Researcher: The target is a Roadblock/LAMTOR2 domain-containing protein from Amycolatopsis: MNPSPWRSVRIAPARTPGGQATHVVLGLVAMGGGHLVAIRVGDGEPAHLARQGALELLASVRQVIAEQDRLDGRGSDE

The starting antibody Fv is: VH: QVQLVQSGAEVKKPGSSVKVSCKASGGSLSSYTTYVSWVRQAPGQGLEWMGGIFPGSGTTNYAQKFQGRVTITADESTSTAYMELSSLRSEDTAVYYCARSDSYRFPDVWGQGTTVTVSS VL: DIQMTQSPSSVSTSVGDRVTITCRASQDSGYPVAWYQQKPGKAPKLLIYDTDELESGVPSRFSGSGSGTDFTLTISTLQPEDFATYYCQQQEPGTITFGGGTKVDIK

Where do they meet?

Modeller: Along the target's P5 to V9 loop and strand residues including R10, I11, P13, H23, V25 and R40. Antibody residues are marked HC (heavy chain) or LC (light chain), numbered sequentially along each; unmarked residues are the target's. Every structure and outcome here is computed, not measured.

Researcher: Round one puts HC T to V at position 59, beside P13, and HC S to T at 103, beside R10. Would you expect a looser hold?

Modeller: No, the predicted hold is about the same. Both keep their partners, probably because their sizes change little. The start remains the parent sequence, which only an improvement replaces.

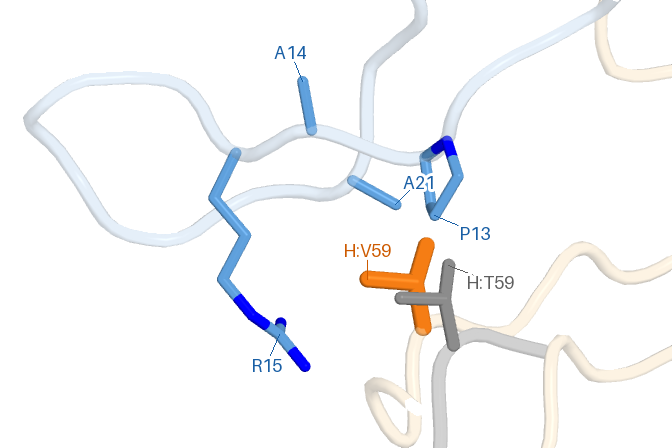
HC T to V at 59 near P13, A14 and R15, with the old side chain gray, the new orange and target residues blue. Dashes in these pictures mark polar contacts in a single prediction; the text goes by what most predictions agree on, which may be fewer bonds.

Researcher: Next come LC Y to D at position 31 and LC E to S at 53. The tyrosine touches W6 and V25 and hydrogen-bonds to R40; the glutamate pairs with R7. Would switching improve our hit?

Modeller: No, a large predicted setback, with no reliable placement on the target. Losing both aromatic packing and a salt bridge may explain it.

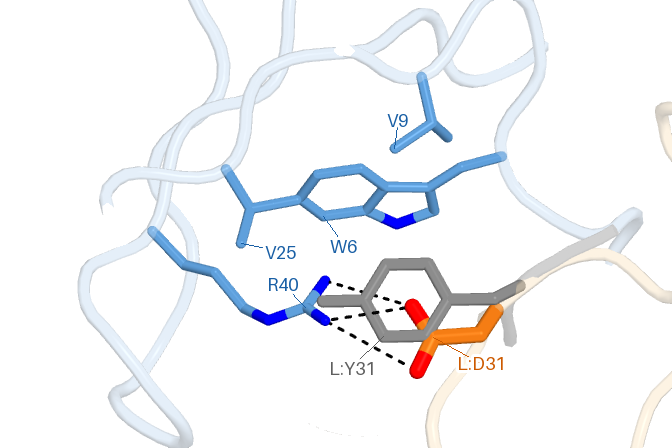
LC Y to D at 31, near W6, V25 and R40.

Researcher: Would LC Y to V at position 31, plus LC P to A at 93, where proline meets H23 and V25, alter binding?

Modeller: Yes, predicted binding is far weaker, and no convincing complex forms. The smaller side chains plausibly leave the surface around V25 uncovered.

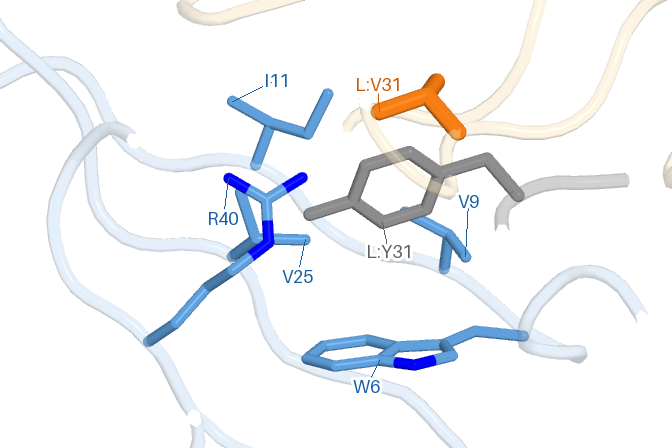
LC Y to V at 31, near W6, V25 and R40.

Researcher: Suppose that alanine mutation accompanies HC S to N at position 103 and HC Y to N at 104, both R10 contacts. Does the hold loosen?

Modeller: Yes, it is predicted to loosen. HC N103 hydrogen-bonds to I11's backbone, but HC N104 only grazes the target and LC A93 loses V25. Lost packing seems to outweigh the new bonds.

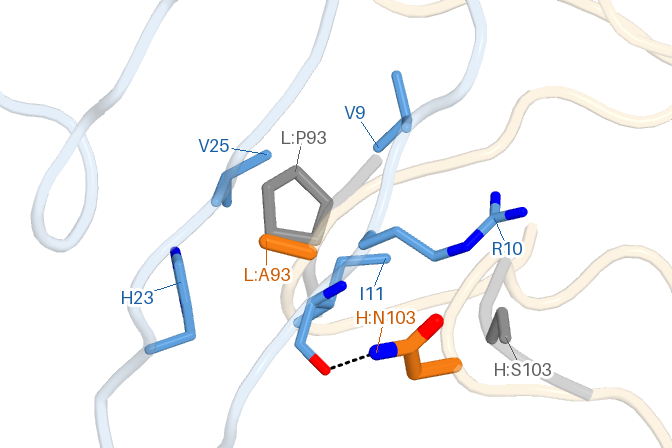
LC P to A at 93 and HC S to N at 103, near R10, I11, H23 and V25.

Researcher: Take HC N to Y at position 61, which has no stable contact, and HC R to Y at 105, which touches I11. Would that improve on the parent sequence?

Modeller: Yes, a predicted improvement, and both carry forward. HC Y61 hydrogen-bonds to T22's backbone, while HC Y105 keeps I11. Longer reach at one position or less positive charge against an arginine-rich target could be responsible.

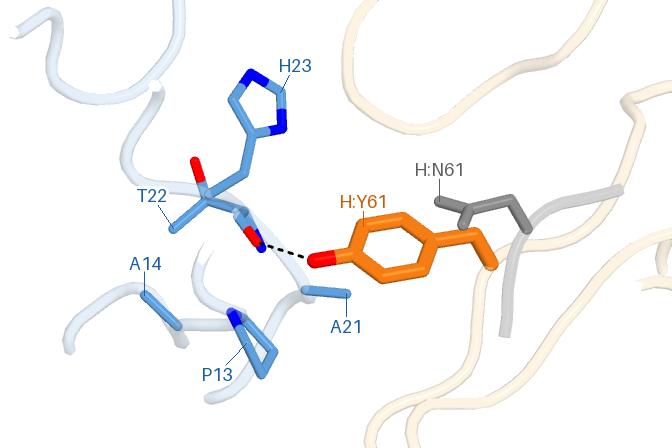
HC N to Y at 61, near T22 and H23.

Researcher: Now HC F to Y at position 54, HC Y to E at 105 and LC D to Q at 50. Both rings touch I11, the phenylalanine also P13, and the aspartate meets R7 and S8. Any difference?

Modeller: Yes, much weaker modelled binding, without a dependable structure. Charge beside hydrophobic I11 may hurt, but the three effects cannot be separated.

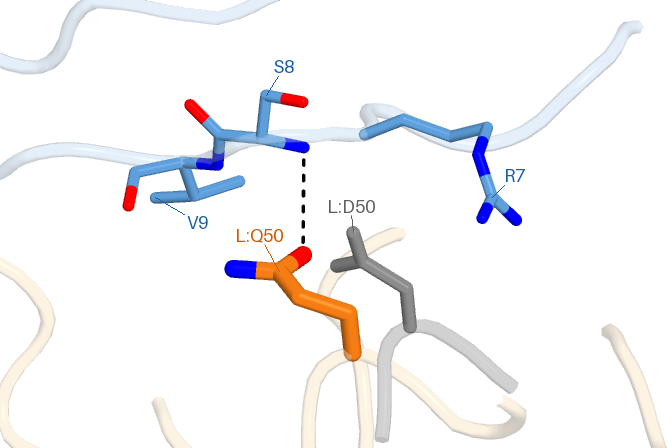
LC D to Q at 50, near R7, S8 and V9.

Researcher: Would HC Y to N at position 61, the T22 contact, and LC E to D at 53, an R7 partner, loosen the hold?

Modeller: Yes, the computed hold loosens. LC D53 keeps the salt bridge while HC N61 loses T22, suggesting that the tyrosine's reach matters.

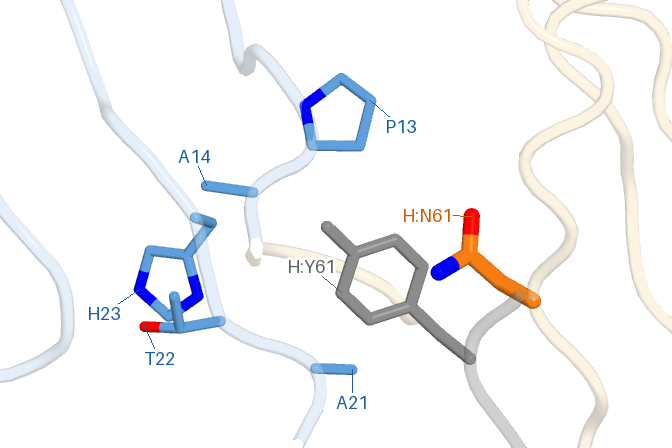
HC Y to N at 61, near T22 and H23.

Researcher: This round has LC G to E at position 30, whose backbone bonds to W6's, and LC E to K at 92, which lacks a steady partner. Would swapping help?

Modeller: Yes, a predicted improvement, giving a new parent sequence. LC E30 keeps the backbone bond and forms a salt bridge with R40; LC K92 forms one with D43. Either charge match may contribute.

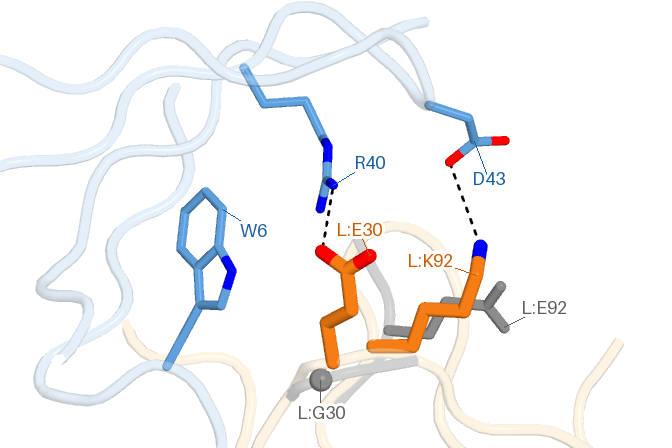
LC G to E at 30 and LC E to K at 92, near W6, R40 and D43.

Researcher: Consider HC S to L at position 57 and HC T to W at 59. The serine brushes P13 and R15; the threonine rests on P13. Does binding change?

Modeller: Yes, it is predicted to weaken. Both touch P13, and the tryptophan adds A14 and R15, but HC F54 loses I11. The extra bulk may displace existing packing.

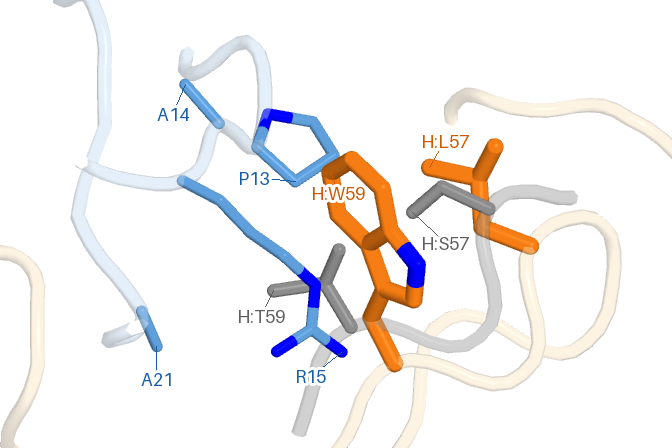
HC T to W at 59 and HC S to L at 57, near P13, A14 and R15.

Researcher: What about HC Y to R at position 104, which spans S8 to R10, and LC P to V at 93, against I11, H23 and V25? A looser hold?

Modeller: Yes, in the prediction. HC R104 merely skims V9, LC V93 misses V25, and the T22 and D43 links disappear. Both replacements probably fit this surface less closely.

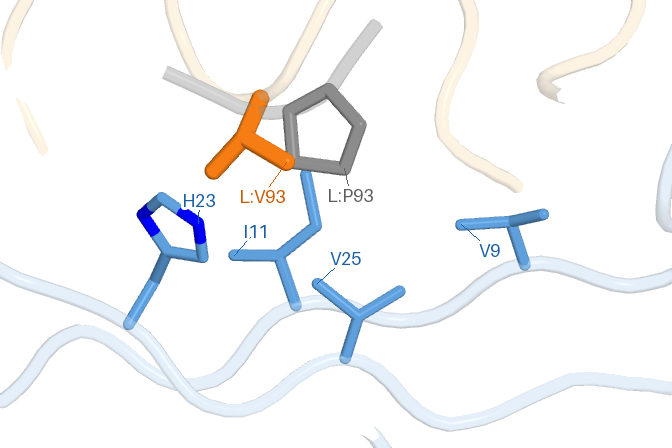
LC P to V at 93, near I11, H23 and V25.

Researcher: Next are HC G to S at position 56, without steady contact; LC E to D at 30, bonded to W6 and R40; and LC G to P at 94, grazing H23. A better hit?

Modeller: Yes, a computed improvement, and all three carry forward. LC D30 keeps both bonds, LC P94 rests against H23, and HC S56 stays unengaged. Elsewhere, HC D102 pairs with R10. Proline may steady its loop, though no mutation is isolated.

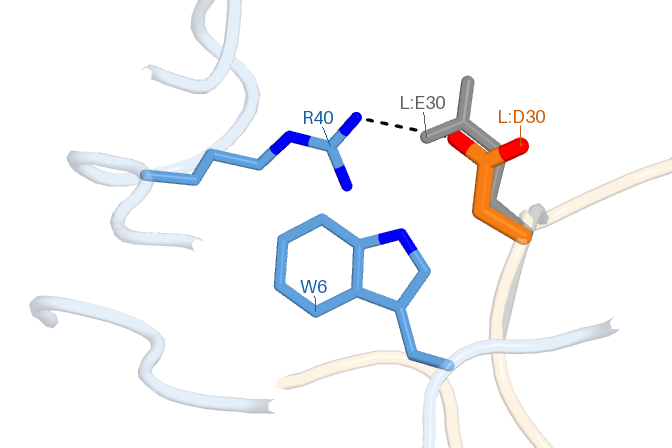
LC E to D at 30, near W6 and R40.

Researcher: Try LC Y to D at position 31, LC P to M at 32 and LC P to Q at 93. Together, the originals cover W6, V9, I11 and V25. Would binding differ?

Modeller: Yes, it is predicted to be far weaker. LC D31 retains only V9 and LC M32 shifts to P5 and R7. LC Q93 reaches R40, but apparently cannot make up for the lost W6 packing.

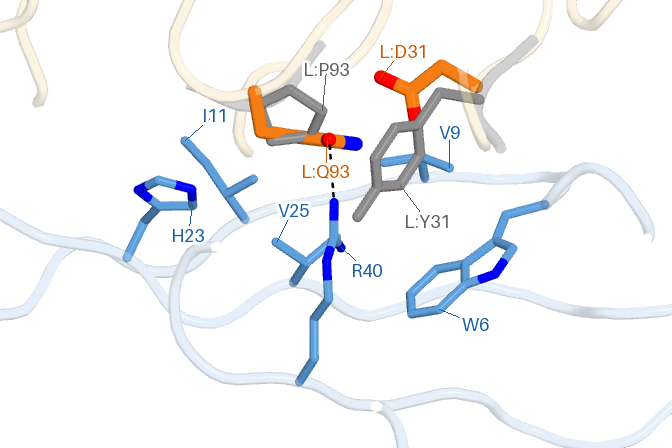
LC P to Q at 93 and LC Y to D at 31, near W6, V9, V25 and R40.

Researcher: Would LC Y to E at position 31, replacing that same ring, and LC Q to Y at 91, a V9 contact, loosen the hold?

Modeller: Yes, the modelled hold loosens. LC Y91 keeps V9, while LC E31 pairs with R40 but loses W6, V9 and V25. A salt bridge seems a poor substitute for the ring.

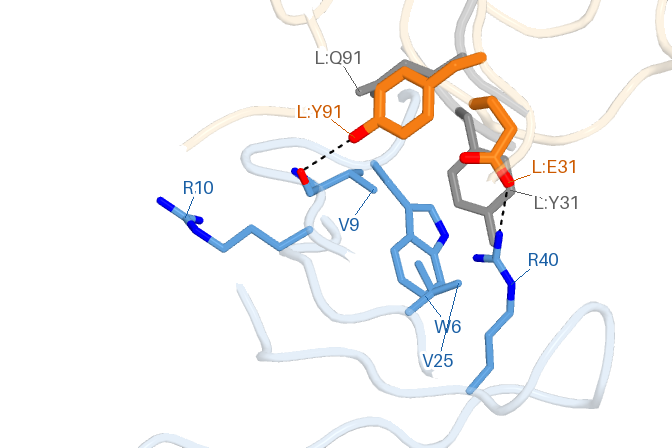
LC Y to E at 31 and LC Q to Y at 91, near W6, V9 and R40.

Researcher: And LC Y to H at position 31, with LC D to S at 50, where aspartate engages R7 and S8? Would that beat the parent sequence?

Modeller: No, a large predicted setback. LC H31 still hydrogen-bonds to R40 and LC S50 to S8, but their other contacts vanish. Those bonds alone appear insufficient.

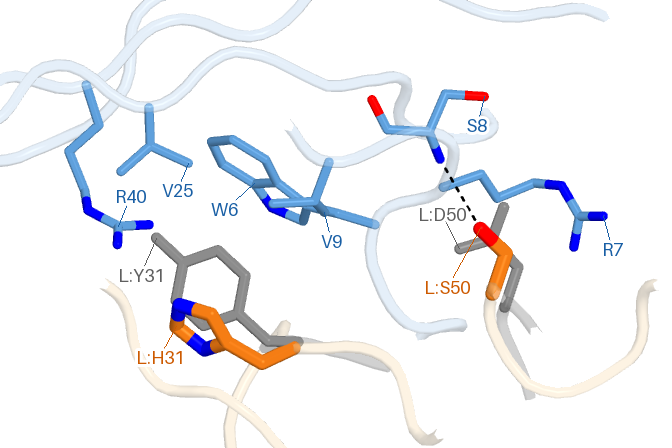
LC Y to H at 31 and LC D to S at 50, near W6, R7, S8 and R40.

Researcher: Now HC T to Y at position 59, on P13; LC D to L at 30, bonded to W6 and R40; and LC Q to I at 91, on V9. Any change?

Modeller: Yes, weaker predicted binding. HC Y59 adds A14 and R15, and LC I91 keeps V9. LC L30 retains the backbone bond but cannot pair with R40, a likely cost.

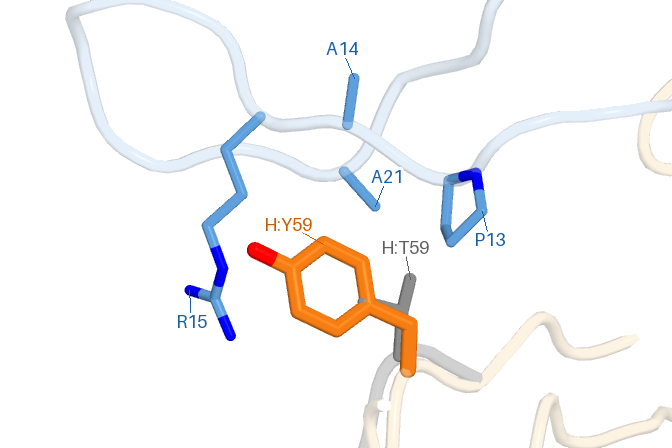
HC T to Y at 59, near P13, A14 and R15.

Researcher: Take HC S to V at position 57, just reaching P13; LC D to H at 28, without a stable partner; and LC D to G at 52, paired with R7. Does the hold slacken?

Modeller: Yes, greatly, in the prediction. HC V57 settles against P13, but neither LC replacement engages the target. Losing an R7 salt bridge and some negative charge is the likeliest reason.

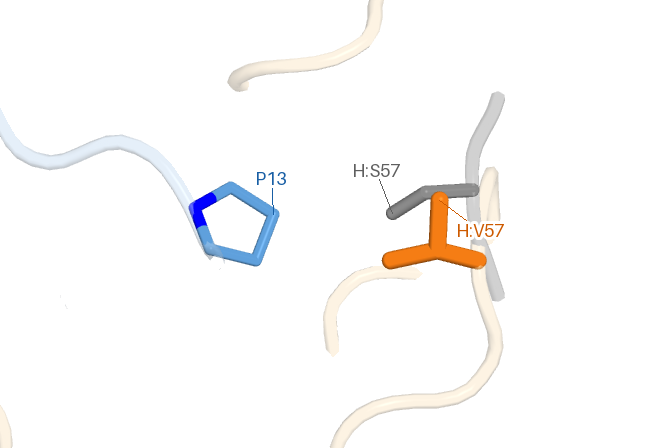
HC S to V at 57, near P13.

Researcher: Would HC Y to R at position 105, now against S8 and R10, and LC D to G at 30, R40's partner, improve our hit?

Modeller: No, a predicted setback. HC R105 keeps those contacts but brings positive charge close to R10, and LC G30 bonds only to W6. Repulsion and the missing salt bridge may both count.

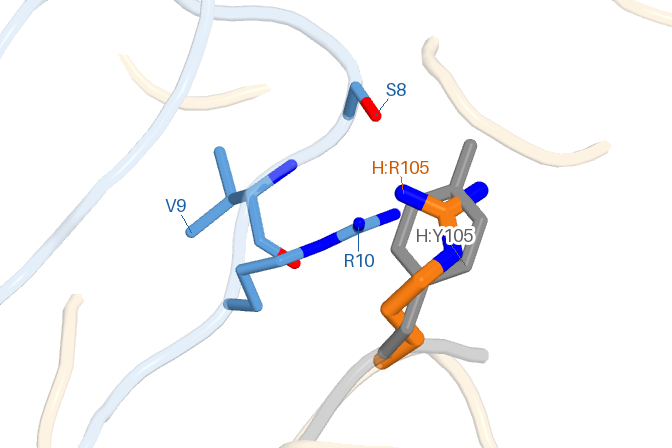
HC Y to R at 105, near S8, V9 and R10.

Researcher: Consider HC Y to K at position 61, touching I11, T22 and H23, and LC P to L at 93, touching I11, H23 and V25. Would it bind differently?

Modeller: Yes, far more weakly by prediction. HC K61 has no lasting contact, which probably contributes. LC L93 keeps proline's partners, so its own contacts do not explain the drop.

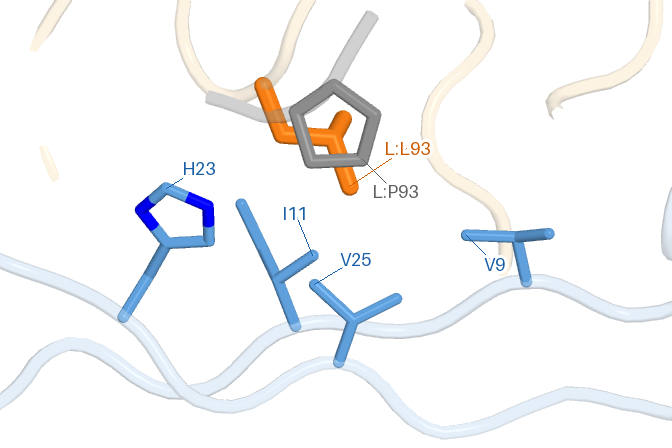
LC P to L at 93, near I11, H23 and V25.

Researcher: Which design is best overall?

Modeller: The one from round eleven, predicted to be far better than the start. It carries HC S56, HC Y61, HC Y105, LC D30, LC K92 and LC P94: VH: QVQLVQSGAEVKKPGSSVKVSCKASGGSLSSYTTYVSWVRQAPGQGLEWMGGIFPSSGTTYYAQKFQGRVTITADESTSTAYMELSSLRSEDTAVYYCARSDSYYFPDVWGQGTTVTVSS VL: DIQMTQSPSSVSTSVGDRVTITCRASQDSDYPVAWYQQKPGKAPKLLIYDTDELESGVPSRFSGSGSGTDFTLTISTLQPEDFATYYCQQQKPPTITFGGGTKVDIK

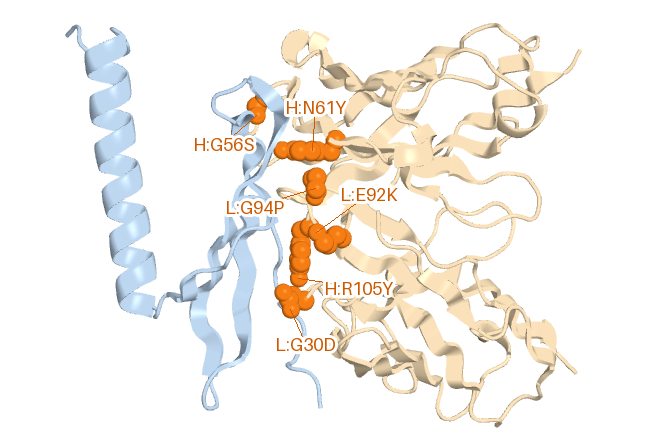
The final complex, target pale blue and binder pale orange, with side chains that differ from the start as orange spheres.

Researcher: What does this target want from a binder?

Modeller: The mutations come in groups, so individual preferences are inferred. The predictions favor rings over its hydrophobic surface: LC Y31 across W6, V9 and V25, supported by LC P32, LC P93 and LC P94, with HC F54, HC Y61 and HC Y104 around I11. Backbone bonds from LC D30 to W6 and HC S103 to I11 accompany that packing.

They also favor matched charges: LC D52 and LC E53 at R7, with LC D50 alongside, HC D102 at R10, LC D30 at R40, and LC K92 at D43. Neutral tyrosine appears to suit HC position 105. The predictions argue against trading LC Y31 for smaller or charged residues, stripping the acids near R7, placing arginine near R10, or adding bulk around P13, even when new contacts appear.